# Walking a nanobody across a CdiI immunity protein, edit by edit

The target is a CdiI immunity protein domain-containing protein from *Yersinia intermedia*; the sequence shown may be one domain of it.

Target sequence: MNKELKLFDDVLYISNAEYIYNVLHSIQKDDRLSDVIDLLDEDLLQIKYLNGSIVDVGWYPSFDESGYFKVMSIRHDDWENPIYSSTLGFSLNQLLEEIKMAISKI

Starting nanobody, numbered sequentially along the chain: QVQLQESGGGLVQPGGSLRLSCAASGSSVTDYHMGWYRQPPGKQREWVATIFRNGIIRYADSVKGRFAISRDNAKNTVYLQMNDLKPEDTAVYYCNADNPYRNSWGQGTQVTVSS

Predicted starting complex, target first:
């Protein structure tokens, strides 16, 4: 059974997901950083897979307009050695593409 | 685990108002992002509004300016004030509690907007 992940105007279907935590569903493509900065903390998206893998997105430092998204794919709870890691500024189009890339590495 | 019970649905004419309530038990509403979703007849469930743990509020474009979500921490209850209701607002409305560890849904309450 696939779980639905709503990101901006897109819907992704995630196979083998056990749990999806998603703050980003509340952000629209035309939102500016100043419109959403108060939502941007370290816990924006987590896709927890049945095999224990995780796709994680956060903003660092929390609530700081000079911060960055960090997108990671993690296996075996090894946050120190992600199998995919990317950082990017506030670009929702690029964030969507990086999330898709991180999912593909699982 | 948090348990959620919606109430306040019903039949209303276009332009009318309803207030939905979501009473929570088992955990505090402040431990969760609390949301309202709706499922129109024959369609998939769609997001309506969220009040985040830190008190920030966001709305779907289709309801902005007409709906207002609020939280009463003392009553452990979340509300959705729905004004200027339209036939397209007809749906089963669900309360949701979400955080990185747990997600819970209520049973839903029917809202029907028809002349």
């Amino acid at each position: 059974m696939n779980k639905e992940l709503k990101l901006f105007d897109d819907v992704l279907y995630i196979s083998n997901a056990e749990y999806i935590y998603n703050v980003l569903h509340s952000i629209q493509k035309d939102d500016r950083l100043s419109d959403v900065i108060d939502l941007l903390d370290e816990d924006l998206l987590q896709i927890k897979y049945l095999n224990g893998s995780i796709v994680d997105v956060g903003w660092y430092p929390s609530f700081d307009e000079s911060g960055y998204f960090k997108v990671m794919s993690i296996r075996h709870d090894d946050w120190e050695n992600p199998i995919y890691s990317s950082t990017l500024g506030f670009s929702l189009n690029q964030l969507l593409e990086e999330i898709k890339m991180a999912i593909s590495k699982i | 685990q948090v348990q959620l019970q919606e109430s306040g649905g019903g039949l209303v004419q276009p332009g009318g108002s309803l207030r939905l309530s979501c009473a929570a038990s088992g955990s505090s509403v402040t431990d969760y992002h609390m949301g309202w979703y709706r499922q129109p007849p024959g369609k998939q469930r769609e997001w309506v509004a969220t009040i985040f743990r830190n008190g920030i509020i966001r709305y779907a474009d289709s309801v902005k300016g007409r709906f207002a979500i609020s939280r009463d921490n003392a009553k452990n209850t979340v509300y959705l004030q729905m004004n200027d209701l339209k036939p397209e607002d007809t749906a089963v409305y669900y309360c949701n509690a979400d955080n990185p560890y747990r997600n819970s849904w209520g049973q839903g309450t029917q809202v029907t907007v028809s002349s």

Every structure and every effect on binding described here was computed by a prediction model; none was measured, so each is best read as a reasonable guess.

## 1. Histidine 33 to asparagine

The edit in this trial replaced histidine 33, in the nanobody's first binding loop (CDR1), with asparagine. According to the prediction, the variant bound the target better than the parent, here the starting design, and it became the new parent. His33 had hydrogen-bonded to the target's Tyr21 and rested against its ring. Asn33 kept the hydrogen bond but gave up the packing. A plausible reading is that a smaller polar side chain was enough here, since the polar contact survived the loss of bulk.

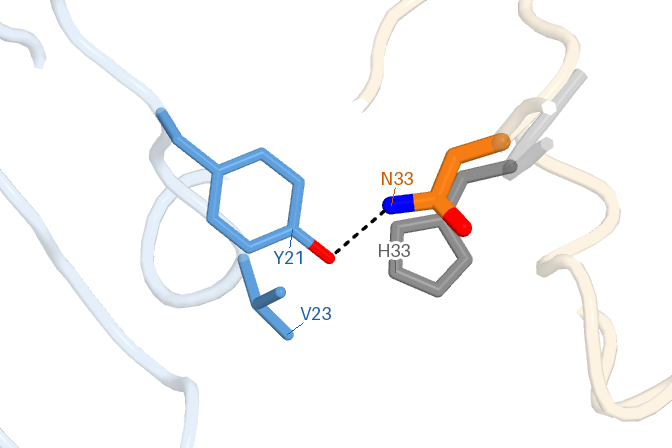
Close-up of histidine 33 to asparagine, with the old side chain in gray, the new one in orange, and the target's Tyr21 and Val23 in blue. In every panel, a dashed line is a polar contact in that particular model; the text follows the consensus of the predictions, so the two can differ.

## 2. Arginine 102 to threonine

This edit put threonine in place of arginine 102, in the third binding loop (CDR3). The modeled complex suggested that the edit did not change binding relative to the parent, which stayed as it was. Arg102 met the target through its own backbone, which hydrogen-bonded to the target's Tyr19, and Thr102 made the same bond. Because a backbone bond does not depend directly on the side chain, the swap probably cost little for that reason.

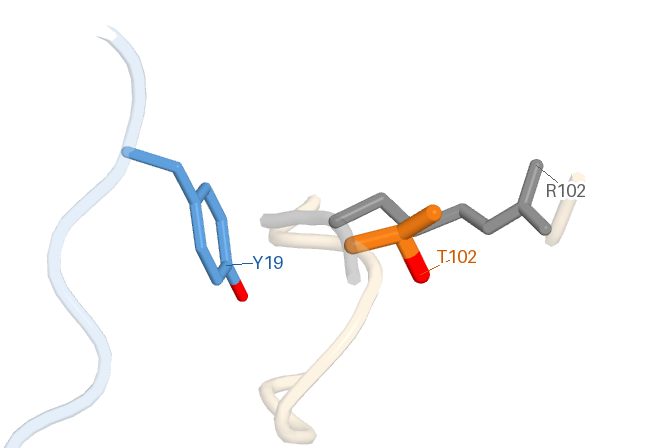
Close-up of arginine 102 to threonine, beside the target's Tyr19.

## 3. Asparagine 33 to isoleucine, with three other edits

Four edits came together: asparagine 33 to isoleucine, phenylalanine 52 to tryptophan, aspartate 98 to proline, and arginine 102 to phenylalanine. The variant was predicted to bind far less strongly than the parent, which was kept. The model could not settle on how this variant would sit against the target, so there are no new contacts to compare.

In the parent, Asn33 and Asp98 hydrogen-bonded to the target's Tyr21 and Tyr19 respectively, while Phe52, in the second binding loop (CDR2), lay against Val23, Ser26 and Leu39. Isoleucine and proline have no side-chain group that could replace those two hydrogen bonds, which may have contributed. The trial cannot say which of the four edits did the damage.

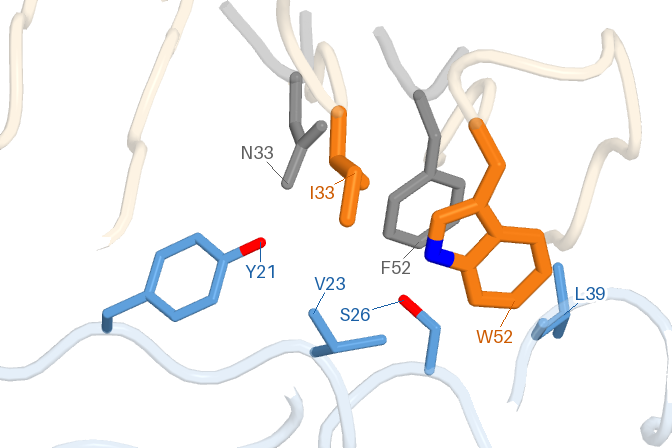
Close-up of phenylalanine 52 to tryptophan and asparagine 33 to isoleucine, with the target's Tyr21, Val23, Ser26 and Leu39.

## 4. Isoleucine 56 to valine

Here isoleucine 56, in CDR2, was shortened to valine. According to the prediction, the variant bound better than the parent, and it was carried forward. Ile56 had packed against the target's Asp38 and Leu39, and Val56 touched the same two residues. The edit removed one carbon and kept the greasy character, so a slightly smaller side chain may simply have fitted better. The contacts themselves show no difference that would explain the gain.

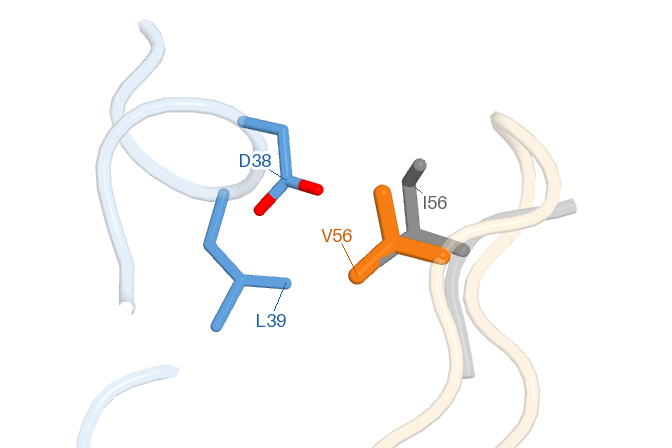
Close-up of isoleucine 56 to valine, with the target's Asp38 and Leu39.

## 5. Phenylalanine 52 to arginine

This trial made a single edit, phenylalanine 52 to arginine. The modeled complex suggested that it loosened binding greatly compared with the parent, which stayed in place. Phe52 had been lying against the target's Val23, Ser26 and Leu39. With arginine there, the model no longer gave a trustworthy placement of the nanobody. The likely reason is that a charged side chain is a poor substitute for an aromatic ring beside valine and leucine. As the only edit, it can be held responsible for the predicted loss.

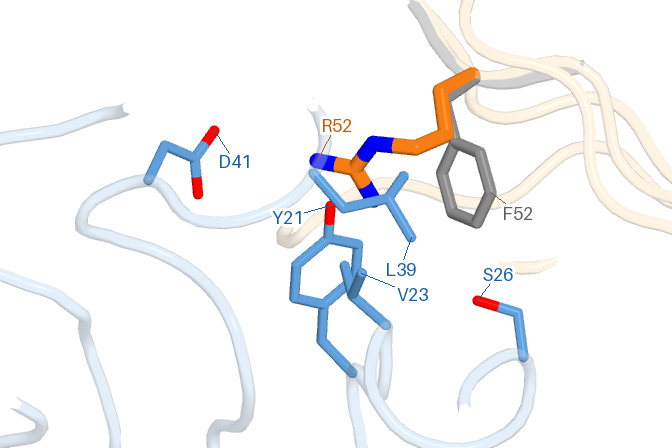
Close-up of phenylalanine 52 to arginine, the variant laid onto the earlier design's pose, with the target's Tyr21, Val23, Ser26, Leu39 and Asp41.

## 6. Arginine 102 to asparagine

Position 102 came up again, this time with arginine changed to asparagine. The variant was predicted to bind about as strongly as the parent, and the parent was kept. Asn102 preserved the backbone hydrogen bond to the target's Tyr19, just as Thr102 had. Two quite different polar side chains therefore gave the same result, which fits the idea that the backbone does the work at this position.

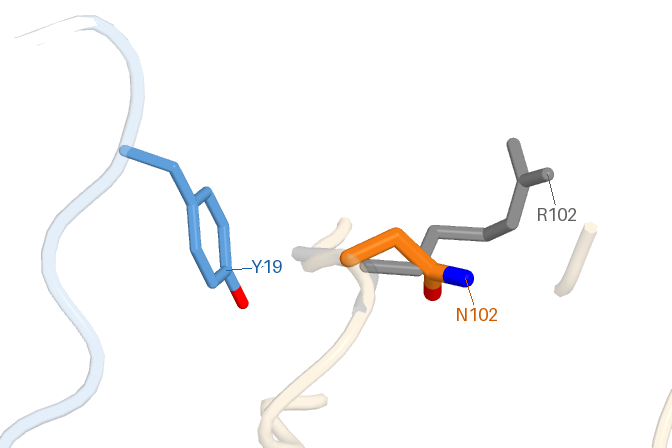
Close-up of arginine 102 to asparagine, beside the target's Tyr19.

## 7. Arginine 58 to tyrosine, with three other edits

The edits were arginine 58 to tyrosine, asparagine 99 to leucine, tyrosine 101 to isoleucine, and asparagine 103 to leucine. According to the prediction, this variant bound far worse than the parent, which remained unchanged. Again the model offered no reliable arrangement of the two proteins.

Much was at stake in the parent. Arg58, in CDR2, formed a salt bridge with the target's Asp31, hydrogen-bonded to Gln28 and to the backbone of Ser26, and packed against Ser26 and Leu39. Asn99 and Asn103 each gave a backbone hydrogen bond to Tyr19, and Asn103 also packed there; Tyr101 only grazed Tyr19. Tyrosine carries no positive charge to pair with Asp31, a possible part of the loss, but the four edits cannot be separated.

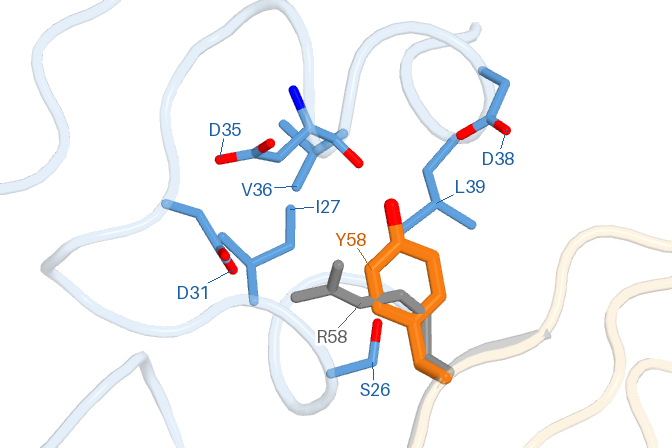
Close-up of arginine 58 to tyrosine, the variant laid onto the earlier design's pose, with the target's Ser26, Ile27, Asp31, Asp35, Val36, Asp38 and Leu39.

## 8. Asparagine 33 to aspartate

This edit turned asparagine 33 into aspartate, a side chain of similar size that carries a negative charge. The modeled complex suggested no change in binding relative to the parent, which was retained. Asp33 kept the hydrogen bond to the target's Tyr21 and also packed against it, while the nanobody's Arg53 gained a hydrogen bond to the same tyrosine. These extra contacts brought no predicted benefit, a reminder that counting contacts is not the same as predicting affinity.

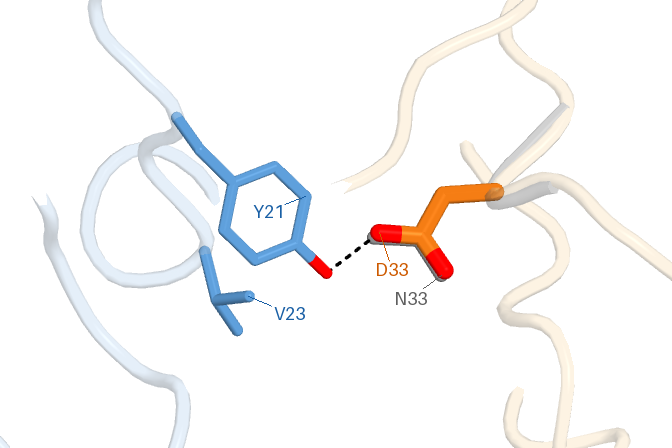
Close-up of asparagine 33 to aspartate, with the target's Tyr21 and Val23.

## 9. Proline 100 to arginine

Proline 100, in CDR3, was replaced by arginine. The variant was predicted to bind about as strongly as the parent, and the parent stayed. Pro100 had packed against the target's Tyr21 and made a backbone hydrogen bond to Lys48. Arg100 kept both and added a salt bridge with Asp43, as its positive charge allows. The new pairing did not register as a gain, and the contacts do not show why.

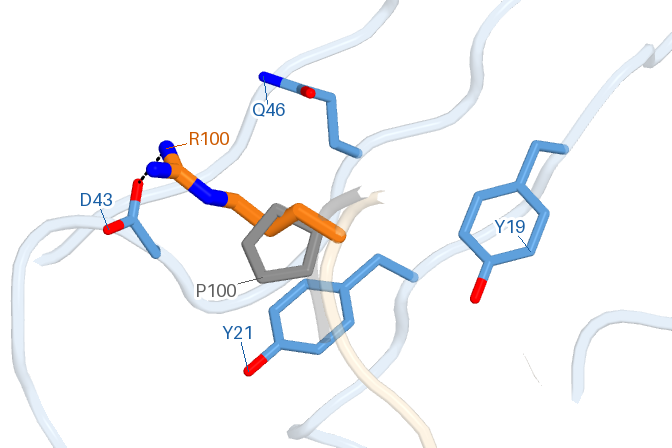
Close-up of proline 100 to arginine, with the target's Tyr19, Tyr21, Asp43 and Gln46.

## 10. Phenylalanine 52 to tyrosine, arginine 53 to lysine

Two neighboring edits in CDR2 were made together: phenylalanine 52 to tyrosine and arginine 53 to lysine. According to the prediction, the variant bound better than the parent, and it became the new parent. Tyr52 still packed against the target's Val23 and Leu39, moved its remaining packing from Ser26 to His25, and added hydrogen bonds to Ser26 and to the backbone of Val23.

Arg53 had only brushed Tyr21, and Lys53 made no steady contact. Elsewhere, the nanobody's Thr50 gained a hydrogen bond to His25. Tyrosine keeps the aromatic ring and adds a polar hydroxyl, which probably helped, although the lysine edit was never tested alone.

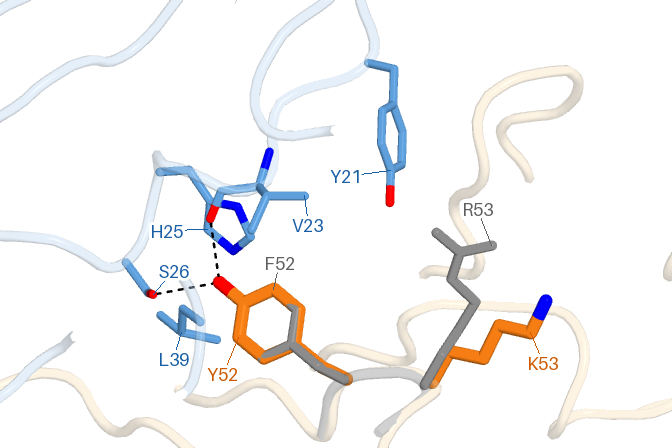
Close-up of phenylalanine 52 to tyrosine and arginine 53 to lysine, with the target's Tyr21, Val23, His25, Ser26 and Leu39.

## 11. Tyrosine 101 to glutamate

This edit exchanged tyrosine 101, in CDR3, for glutamate. The modeled complex suggested that binding did not change relative to the parent, which was kept. Tyr101 had made only slight contact with the target's Tyr19 and Lys48, and Glu101 made slight contact with Tyr19 alone. A side chain with so little hold on the target probably has little to lose, even when its character changes this much.

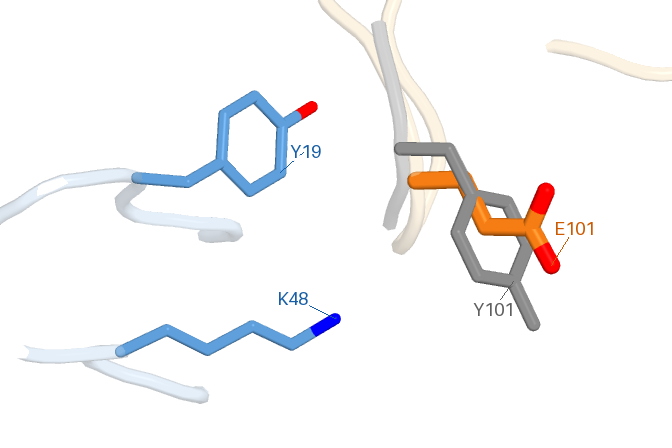
Close-up of tyrosine 101 to glutamate, with the target's Tyr19 and Lys48.

## 12. Arginine 58 to lysine, with three other edits

The four edits were arginine 58 to lysine, aspartate 98 to phenylalanine, proline 100 to asparagine, and tyrosine 101 to isoleucine. The variant was predicted to bind about as strongly as the parent, which was not replaced. Lys58 still packed against the target's Ser26 and Leu39, but its salt bridge moved from Asp31 to Asp38, and its hydrogen bond from the backbone of Ser26 to that of Asp35.

Phe98 lost the hydrogen bond to Tyr19 and packed against Tyr21, Asn22 and His25 instead. Asn100 kept the contacts of Pro100, and Ile101 still only grazed Tyr19. Asn103 lost its backbone bond to Tyr19, while Thr50 now packed against His25. Lysine's positive charge may have let it stand in for arginine, though with four edits, gains and losses could be hiding one another.

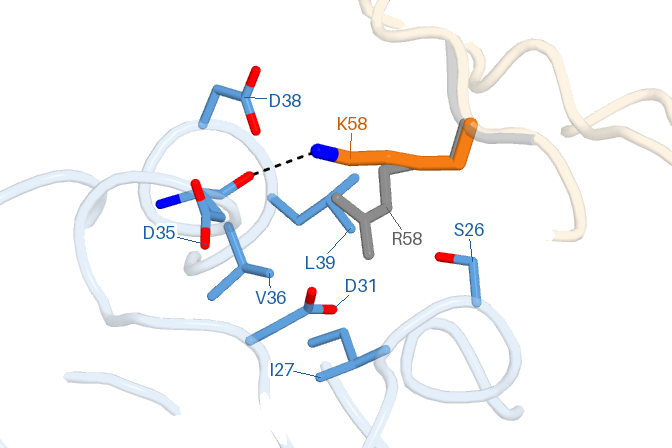
Close-up of arginine 58 to lysine, with the target's Ser26, Ile27, Asp31, Asp35, Val36, Asp38 and Leu39.

## 13. Arginine 58 to phenylalanine, tyrosine 101 to asparagine

Two edits were paired: arginine 58 to phenylalanine and tyrosine 101 to asparagine. According to the prediction, the variant bound far worse than the parent, which stayed. Phe58 packed against the target's Ser26, Val36 and Leu39, but the salt bridge with Asp31 and the hydrogen bond to the backbone of Ser26 were gone.

Nearby, Thr50 lost its hydrogen bond to His25, Tyr52 shifted its packing from His25 to Ser26, and Val56 no longer touched Leu39. Asn101 made the same light contacts as Tyr101. The missing positive charge at 58 is the likelier cause, but the pair was not split.

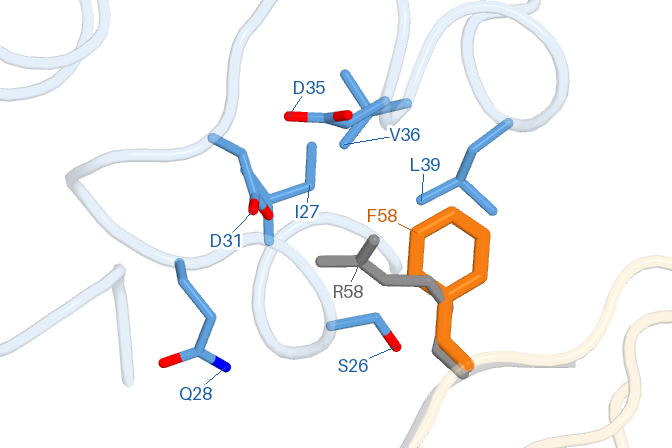
Close-up of arginine 58 to phenylalanine, with the target's Ser26, Ile27, Gln28, Asp31, Asp35, Val36 and Leu39.

## 14. Tyrosine 52 to phenylalanine, aspartate 98 to valine

This trial combined tyrosine 52 to phenylalanine with aspartate 98 to valine. The modeled complex suggested that the pair loosened binding greatly relative to the parent, which was kept. Phe52 packed against the target's Val23, Ser26 and Leu39, without Tyr52's hydrogen bonds to Ser26 and the backbone of Val23. Val98 kept the packing on Tyr21 but lost the hydrogen bond to Tyr19, and Asn103 lost its backbone bond to Tyr19.

Swapping two polar side chains for greasy ones removed several hydrogen bonds at once, a probable factor. Earlier parents carried Phe52, however, so that change alone does not readily account for so large a drop.

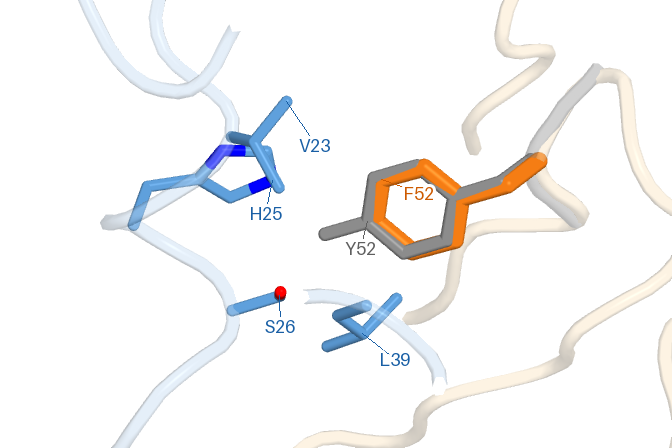
Close-up of tyrosine 52 to phenylalanine, with the target's Val23, His25, Ser26 and Leu39.

## 15. Proline 100 to lysine, with three other edits

The edits, all in the nanobody, were aspartate 31 to asparagine, aspartate 98 to asparagine, proline 100 to lysine, and asparagine 103 to glutamate. The variant was predicted to bind more strongly than the parent, and it was carried forward. Lys100 packed against the target's Tyr21 and Asp43, formed a salt bridge with Asp43, and kept the backbone hydrogen bond to Lys48.

Asn98 lost the hydrogen bond to Tyr19 and only skimmed Tyr19 and Tyr21. Glu103 still packed against Tyr19 but lost its backbone bond. The nanobody's residue 31 had no steady contact before or after. The salt bridge is a tempting explanation, yet Arg100 formed one too without a predicted gain, so the source of the improvement remains open.

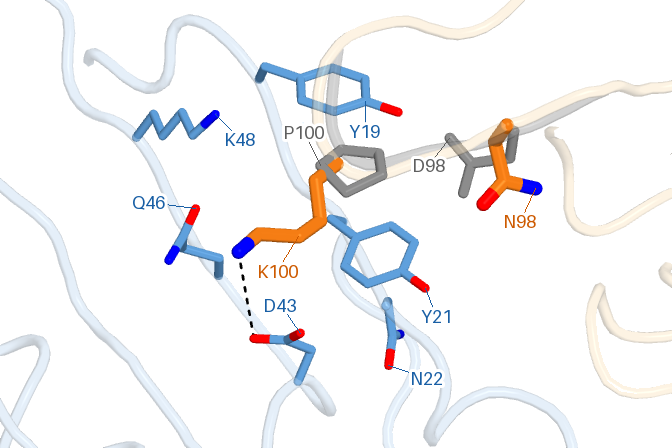
Close-up of proline 100 to lysine and aspartate 98 to asparagine, with the target's Tyr19, Tyr21, Asn22, Asp43, Gln46 and Lys48.

## 16. Asparagine 99 to valine

This single edit changed asparagine 99, in CDR3, to valine. According to the prediction, the variant bound far worse than the parent, which therefore stood. Val99 kept the backbone hydrogen bond to the target's Tyr19, but its neighbors suffered: Lys100 lost its backbone bond to Lys48, and Glu103 no longer packed against Tyr19. Replacing a polar side chain with a greasy one may have unsettled the loop, although the lost contacts only partly explain so large a drop.

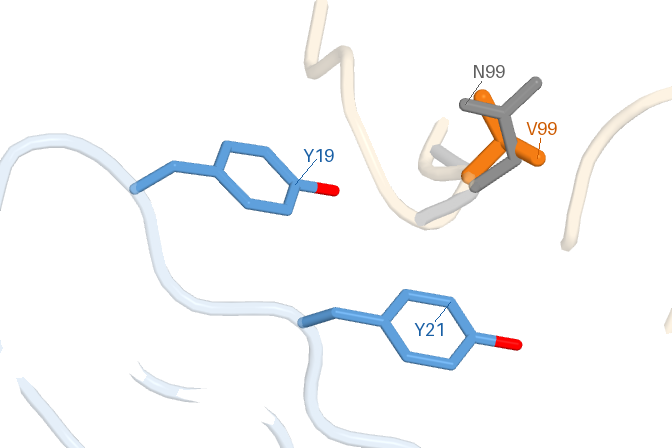
Close-up of asparagine 99 to valine, with the target's Tyr19 and Tyr21.

## The final design

The best design overall was the one from trial 15, predicted to bind far better than the starting nanobody.

Final nanobody: QVQLQESGGGLVQPGGSLRLSCAASGSSVTNYNMGWYRQPPGKQREWVATIYKNGVIRYADSVKGRFAISRDNAKNTVYLQMNDLKPEDTAVYYCNANNKYRESWGQGTQVTVSS

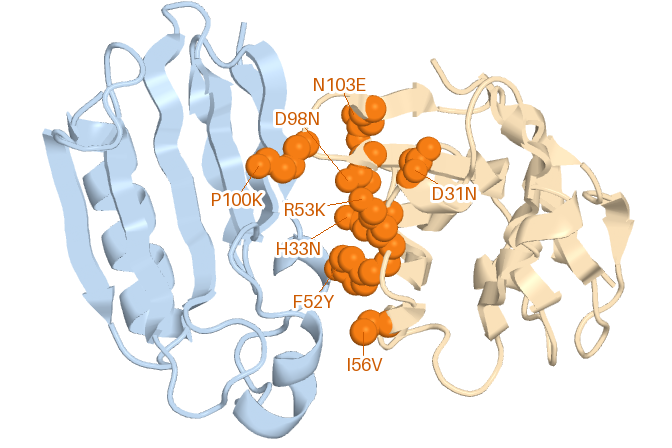
The whole final complex, with the target in pale blue, the nanobody in pale orange, and the side chains that differ from the start as orange spheres.

## What this target wants from a binder

The predictions favor an aromatic side chain at position 52, beside the target's Val23, His25, Ser26 and Leu39. Tyrosine looks best, as it can also form hydrogen bonds, and arginine should be avoided. At 58, they favor a positive charge facing the target's acidic residues. Arginine was the steady choice and lysine was tolerated in company, while both variants with an aromatic residue there fared badly, though never as a lone edit.

Position 33 suits a small polar side chain that can reach Tyr21: asparagine, or equally aspartate. Position 56 suits compact, greasy valine against Asp38 and Leu39. In CDR3, asparagine 99 is best left alone. Position 100 can carry a positive charge toward Asp43, but that charge is no guaranteed gain.

Position 102 works through its backbone and accepted threonine or asparagine, and 101 tolerated glutamate, so both leave room for other needs. Position 98 is less clear, because it changed only alongside other edits. Trp47, Thr50 and Asn54 also touch the target in the final model, but they were never varied, so their importance is untested.